# Mutating a minibinder against a MazG-like nucleotide pyrophosphohydrolase

The starting design is a helical minibinder of 68 residues, modelled against a MazG-like nucleotide pyrophosphohydrolase from unclassified Caudoviricetes.

Target sequence: MSAYDRLRERLESTRGGFLTDLEVSVSDLEELLDEVGSGYEYAVQMADKWSGKAQDLSVVDWMSEEEARKELAYCLKNNKLRMEMGRKLFNTFALVRRRKAGEIEVVDTARQLP

Starting binder: SVEEAAERLKEELREPLKKMDMRERFQFMVGFYEPASELFKIYGGDPAFEKLADAADEVFSEFGLLNN

Computed backbone of the complex, before any changes:
Amino acid sequence: MSAYDRLRERLESTRGGFLTDLEVSVSDLEELLDEVGSGYEYAVQMADKWSGKAQDLSVVDWMSEEEARKELAYCLKNNKLRMEMGRKLFNTFALVRRRKAGEIEVVDTARQLP
Amino acid sequence: SVEEAAERLKEELREPLKKMDMRERFQFMVGFYEPASELFKIYGGDPAFEKLADAADEVFSEFGLLNN
């Protein structure tokens, strides 16, 4: 049973609305936060500074958060170096994320009895 | 001439960039501009230096690293 299932059961057990607070396990919250966090992939999106037109997300490289932040740092370092040279900044950069595609699972099976 | 030097610079940049993926290209571009920014402190405003900087910008734009 996942932390999500345990938390959902606790919330459902409080049906009726009398409870203003719910005591939950720190370890369950940590497990849930790790599961949610591991479900993301990240990219650096480049945009044209002048038009604001952003790179199409279908062609960006999706990666781990750590890798994406290193890529962003390189991009921003280039902007700093260009500013020191008096060159115009052509690009802005954003760190973006999306949910990874999940596995398909059977939740229920519909049966029709004769 | 400056124009000839600019064309040589472009070719010298194109050759390694063709062999790199996009992450390597960004790192290469940063590695180019680091020493170039130090030279700018000495030669900033010099028309020859500005033409060479423009040539480099052109090549990096060709490889999708700068949006003009």

The binder's second helix lies along a helical stretch of the target, from E71 to M85. Its third helix presents the acidic E50, D54 and D57 to a basic patch formed by target R82 and R87, and its tail reaches target F90 and N91. All structures and binding effects here are computed, and would need experiments to confirm them. Each step mutates the parent sequence, meaning the best binder so far.

## The central helix and the arginine patch

Problem 1. Compared with the parent sequence, does V30F improve binding?

Solution. No, predicted binding declines. Binder V30 nestles among target Y74, K77 and N78, whereas the mutant cannot be placed reliably. A phenyl ring may be too large for this space.

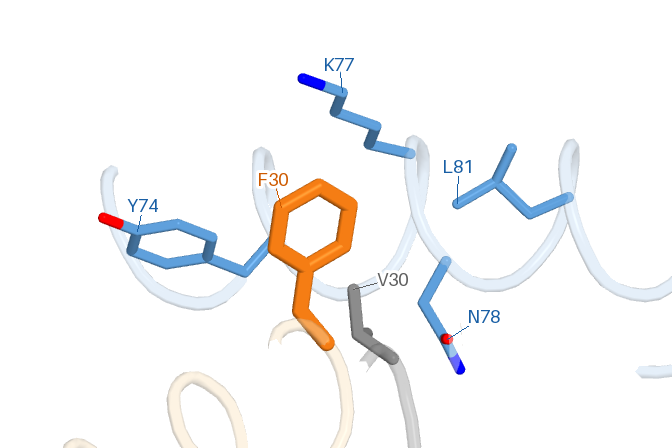
V30F beside target Y74, K77, N78 and L81, with the old side chain gray, the new one orange and target residues blue. The close-ups each come from a single predicted structure, whose polar contacts are dashed; the text follows the consensus of the predictions, so the two can differ.

Problem 2. Could D57N weaken the interaction?

Solution. Yes, it is predicted to. Binder D57 forms salt bridges with target R82 and R87. The mutant's contacts are uncertain, but asparagine has nearly the same shape, so the lost charge is the likely cause.

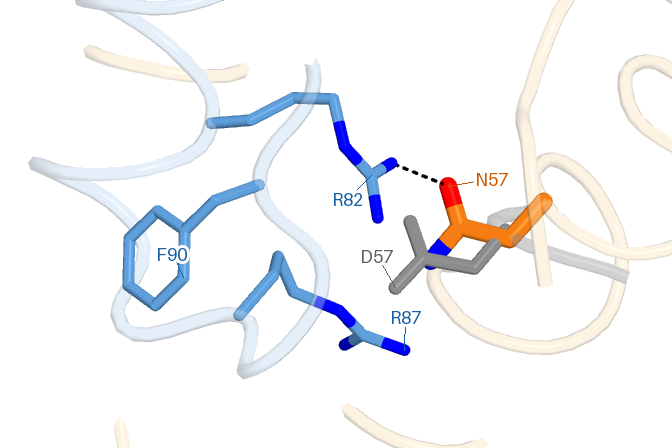
D57N with target R82, R87 and F90.

Problem 3. Does E34W improve, impair or maintain binding?

Solution. It is expected to impair binding. Binder E34 rests against target L81 and pairs with the charge of target K77. Tryptophan removes the negative charge and adds bulk; without a dependable mutant structure, either could be responsible.

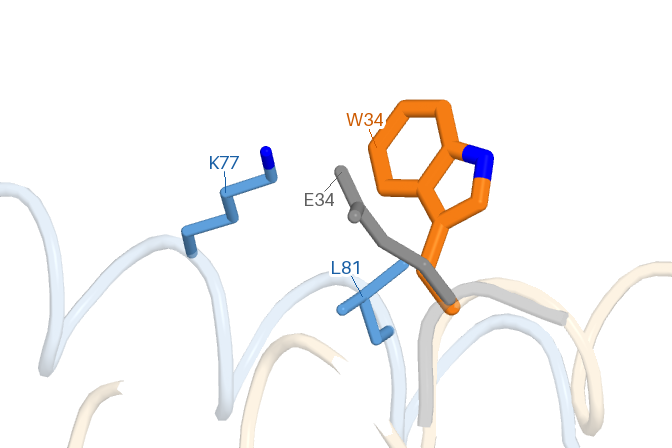
E34W, overlaid on the parent's pose, with target K77 and L81.

Problem 4. Would D57Y make the binder better?

Solution. Probably not; it looks worse in the prediction. Tyrosine's placement is unclear, but like asparagine it cannot form salt bridges with target R82 and R87. Both results suggest that the charge matters.

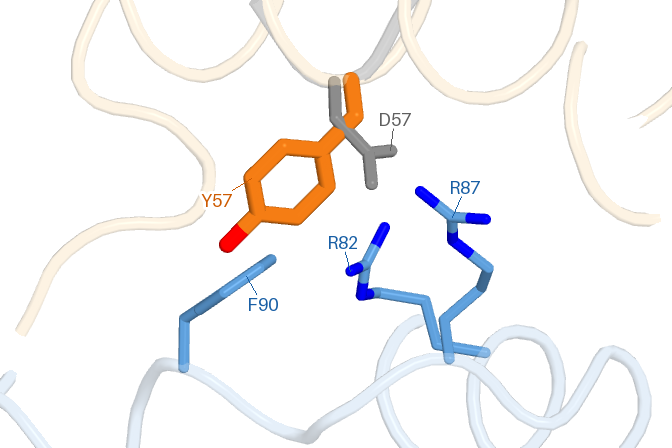
D57Y with target R82, R87 and F90.

## The two ends of the second helix

Problem 5. Does S37I cost anything in binding?

Solution. No, predicted binding roughly holds, and the parent sequence stays. Binder S37 touches target M85. Isoleucine could suit that nonpolar neighbor, but its position is too uncertain to tell.

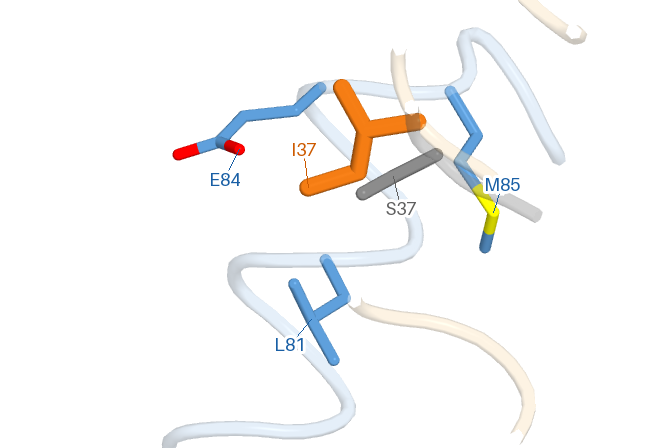
S37I with target L81, E84 and M85.

Problem 6. Does F26T raise, lower or preserve binding?

Solution. It raises predicted binding greatly, and T26 enters the parent sequence. Binder F26 lies against target E71 and C75. Threonine instead contacts target E71 and Y74 and hydrogen-bonds to E71. A small hydroxyl-bearing side chain plausibly suits that carboxylate better than a phenyl ring does. The gain comes despite binder N67 losing contact with target D48.

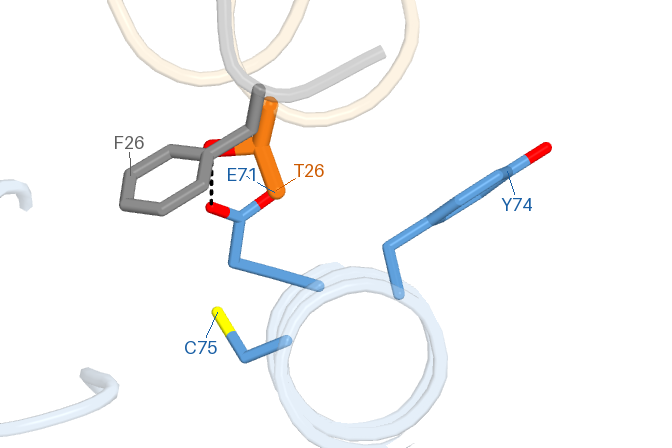
F26T with target E71, Y74 and C75.

Problem 7. Does the R23K version bind better than the parent sequence?

Solution. No, computed binding is on a par, so R23 stays. Binder R23 touches target M63 and forms a salt bridge with E67. Lysine keeps only the bridge, while binder Y33 gains packing against target R82. Keeping the positive charge appears sufficient.

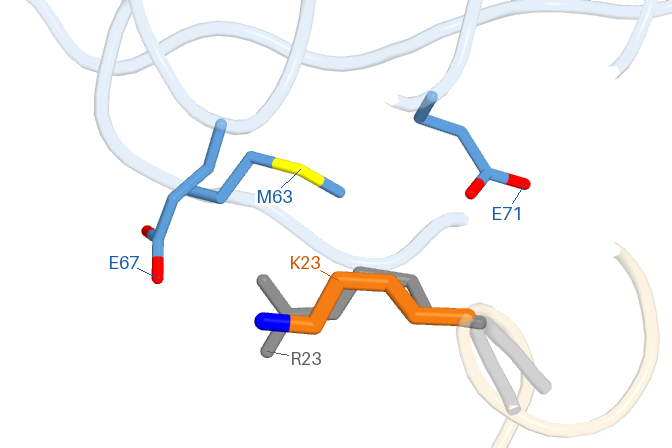
R23K with target M63, E67 and E71.

Problem 8. Could R23H weaken the interaction?

Solution. Yes, the modelled interaction weakens. Histidine trades the contacts with target M63 and E67 for a hydrogen bond to E71. The binder's tail contacts also change, gaining target M46 and D48 through N67 and losing target F90 through L66. Short and mostly neutral, histidine probably cannot replace the salt bridge that arginine and lysine provide.

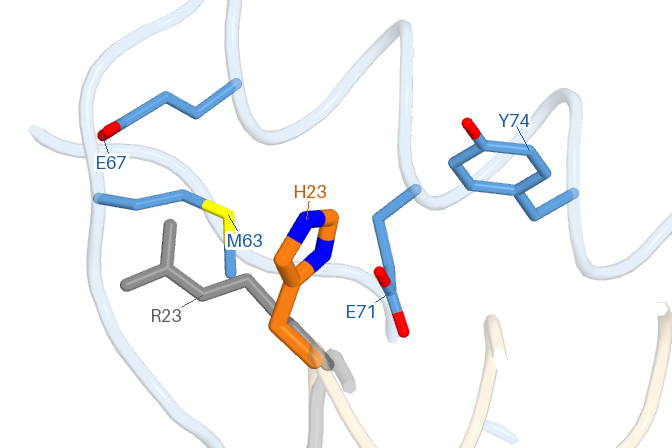
R23H with target M63, E67, E71 and Y74.

Problem 9. Is S37A likely to improve, impair or maintain binding?

Solution. It is predicted to improve binding, and A37 is carried forward. Serine and alanine both touch target M85, so the contacts do not explain the gain. Alanine may help by favoring the helix and offering a nonpolar surface without isoleucine's branched bulk.

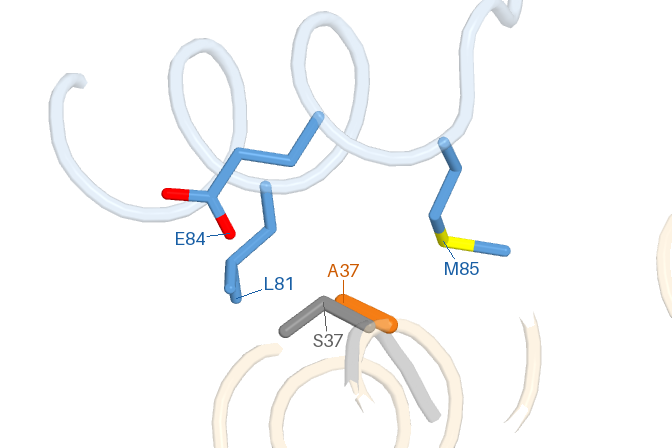
S37A with target L81, E84 and M85.

## The edges of the interface

Problem 10. Would E50R make the binder better?

Solution. Probably not; predicted binding is worse. Binder E50 forms a salt bridge with target R87, which the new arginine only grazes, presumably because like charges repel. Added packing elsewhere, including binder F40 against target E84, does not compensate.

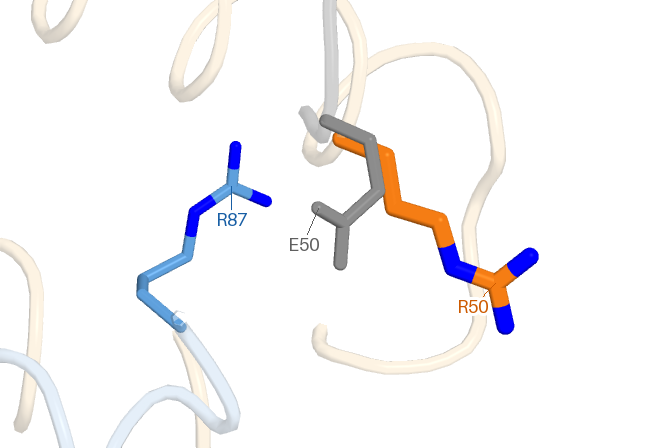
E50R with target R87.

Problem 11. Does D21T cost anything in binding?

Solution. Yes, the predicted loss is large. Neither residue at this binder loop position touches the target steadily, so direct contacts offer no explanation. Elsewhere, packing on target K77 and E84 increases, but binder R23 loses a salt bridge to target D61, and binder A53 and L66 part from target R87 and F90, respectively. The loop may influence how the second helix sits.

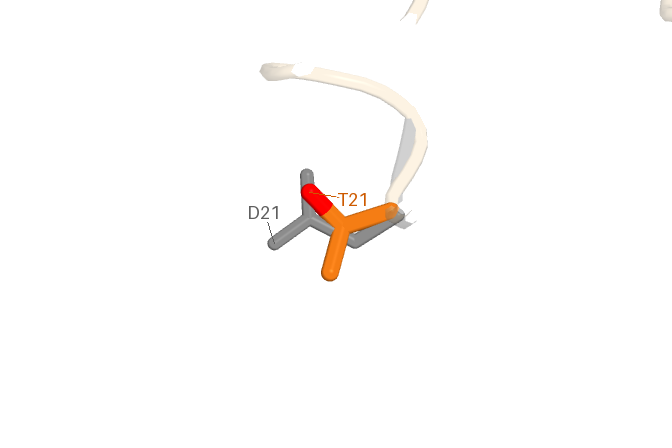
D21T, with no target residue close enough to be drawn.

## Around target E71 and N78

Problem 12. Does M29F raise, lower or preserve binding?

Solution. It sharply lowers computed binding. Binder M29 rests on target N78, and the mutant has no trustworthy placement. A rigid ring may fit poorly where flexible methionine can adapt.

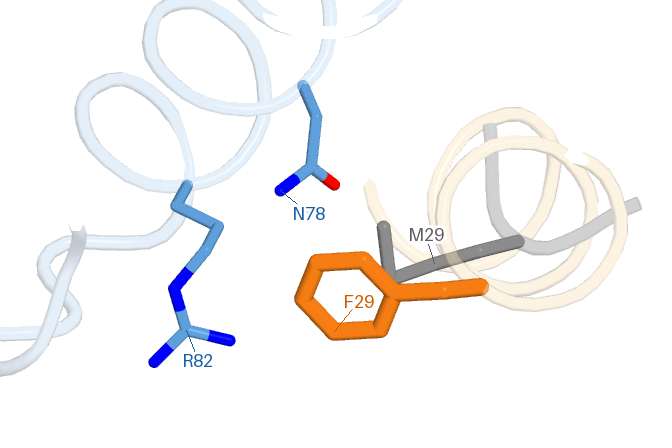
M29F with target N78 and R82.

Problem 13. Does T26V improve on the parent sequence?

Solution. No, predicted binding declines steeply. Valine resembles threonine in shape and still touches target E71 and Y74, but cannot hydrogen-bond to E71, which points to the hydroxyl as the valuable feature. Other contacts also shift: binder R23 loses its bridge to target D61, while binder Y33 gains a hydrogen bond to target R82.

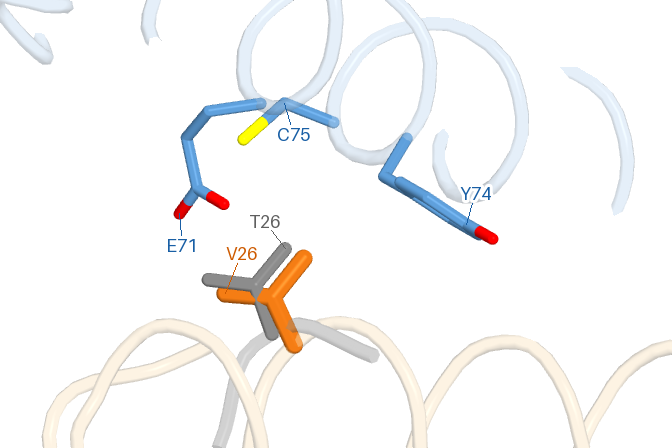
T26V with target E71, Y74 and C75.

## Across the binding face

Problem 14. Could D21T, R23K and M29Q together weaken the interaction?

Solution. Unlikely; they are predicted to strengthen it, and all three join the parent sequence. Binder Q29 keeps methionine's contact with target N78 and adds a hydrogen bond, as suits two amides. Binder K23 retains target M63 and E67 but loses D61, and binder T21 makes no steady contact. Binder T26 gains contact with target C75 and a backbone hydrogen bond to N78, while binder V30 shifts its packing from target N78 to K77.

Glutamine is a tempting explanation, but M29Q is never tested alone, so the credit belongs to the combination. D21T, very harmful by itself, is evidently tolerated in this company.

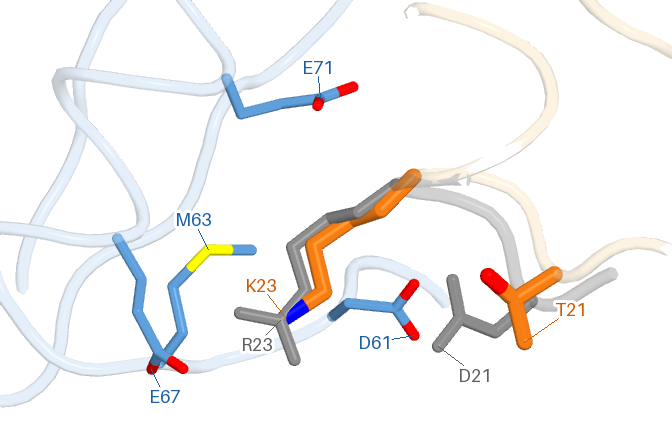
R23K and D21T with target D61, M63, E67 and E71.

Problem 15. Do Q29H, A37M and F40K together improve, impair or maintain binding?

Solution. They are expected to impair it severely. In the parent sequence, Q29 hydrogen-bonds to target N78, A37 touches target M85, and F40 covers target E84 and M85. The mutant's arrangement is unresolved. Histidine may miss the hydrogen bond, methionine may crowd the site, and lysine may cover it poorly, but these effects cannot be separated.

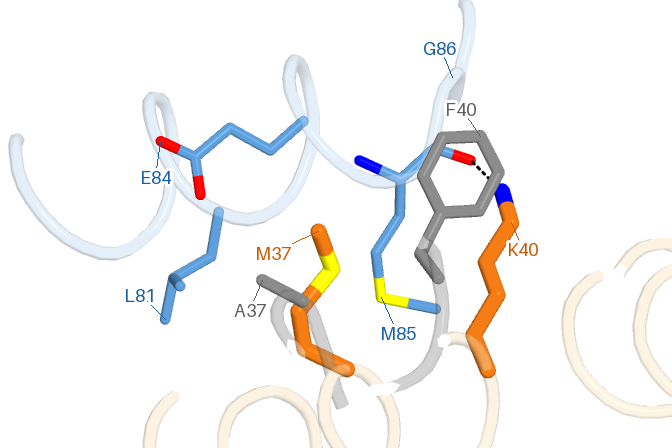
A37M and F40K with target L81, E84, M85 and G86.

Problem 16. Would Q27W, Q29H and D57E make the binder better?

Solution. Probably not; the prediction is far worse, with no reliable bound structure. Tryptophan adds bulk where binder Q27 meets target Y74, histidine replaces the amide facing target N78, and glutamate lengthens the acid facing target R82 and R87. Q29H is shared with the previous step, which makes it a suspect without isolating it.

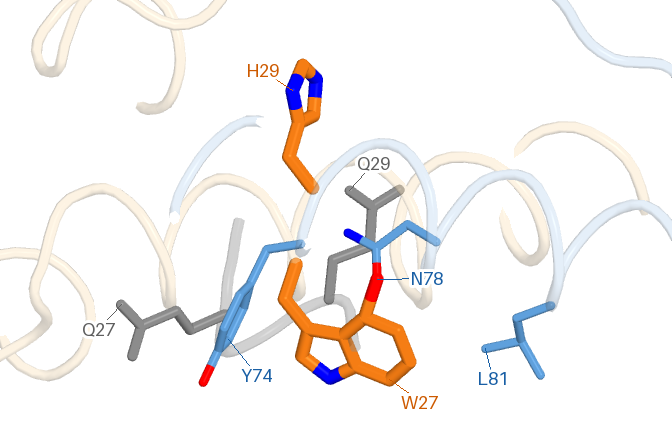
Q27W and Q29H with target Y74, N78 and L81.

Problem 17. Do T26L, Q27R and F40D cost anything in binding?

Solution. Yes, much of the predicted binding is lost. Binder L26 touches target M46 and C75 but lacks the hydrogen bonds to E71 and N78. Binder R27 keeps target Y74 and gains a salt bridge to E71, while binder K23 leaves target M63 and E67 for E71. Binder D40 still touches target M85 but no longer E84, perhaps through charge repulsion. Losing the hydroxyl at binder position 26 echoes T26V, although no single mutation can be blamed.

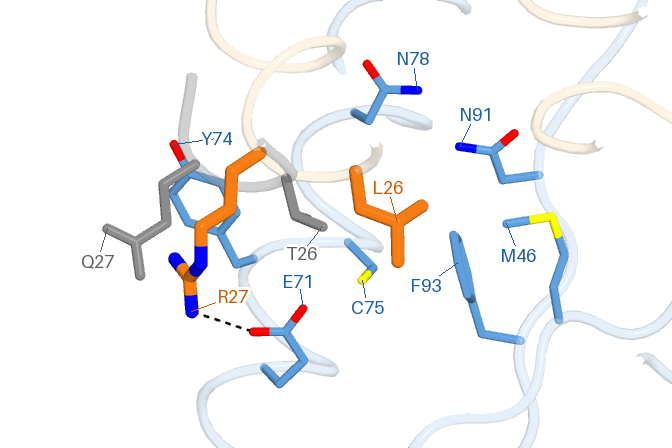
T26L and Q27R with nearby target residues, including M46, E71, Y74, C75 and N78.

## The whole interface

The best design comes from step 14 and carries D21T, R23K, F26T, M29Q and S37A. It is predicted to bind far better than the starting design, and its interface is modelled with confidence.

Final binder: SVEEAAERLKEELREPLKKMTMKERTQFQVGFYEPAAELFKIYGGDPAFEKLADAADEVFSEFGLLNN

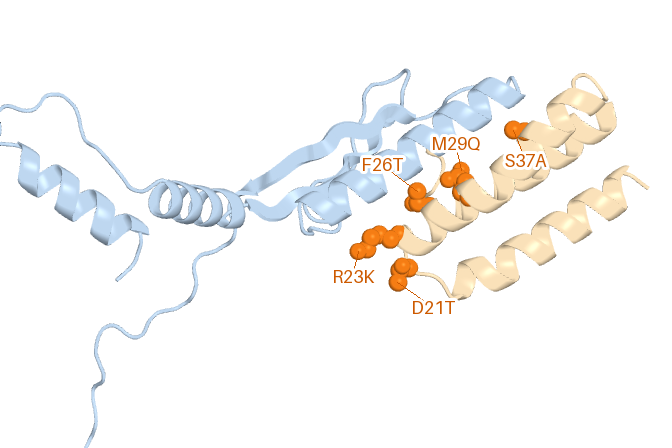
The final complex, with the target pale blue, the binder pale orange and side chains that differ from the start as orange spheres.

The predictions favor a second helix that begins with polar partners for the target: lysine or arginine at binder position 23 for target E67, threonine at 26 for target E71 and, at least alongside binder T21 and K23, glutamine at 29 for target N78. Farther along, they favor close packing, with compact V30 against target Y74 and K77, E34 against target L81, and small A37 with aromatic Y33 and F40 around target M85. On the third helix, they favor keeping E50, D54 and D57 opposite the target's arginines, while the tail holds target F90 and N91.

They disfavor aromatic replacements at binder positions 29, 30 and 34, purely nonpolar side chains at 26, histidine at 23, and loss of the negative charge at 50 or 57. They also suggest caution at binder loop position 21, where a mutation can matter greatly without steadily touching the target.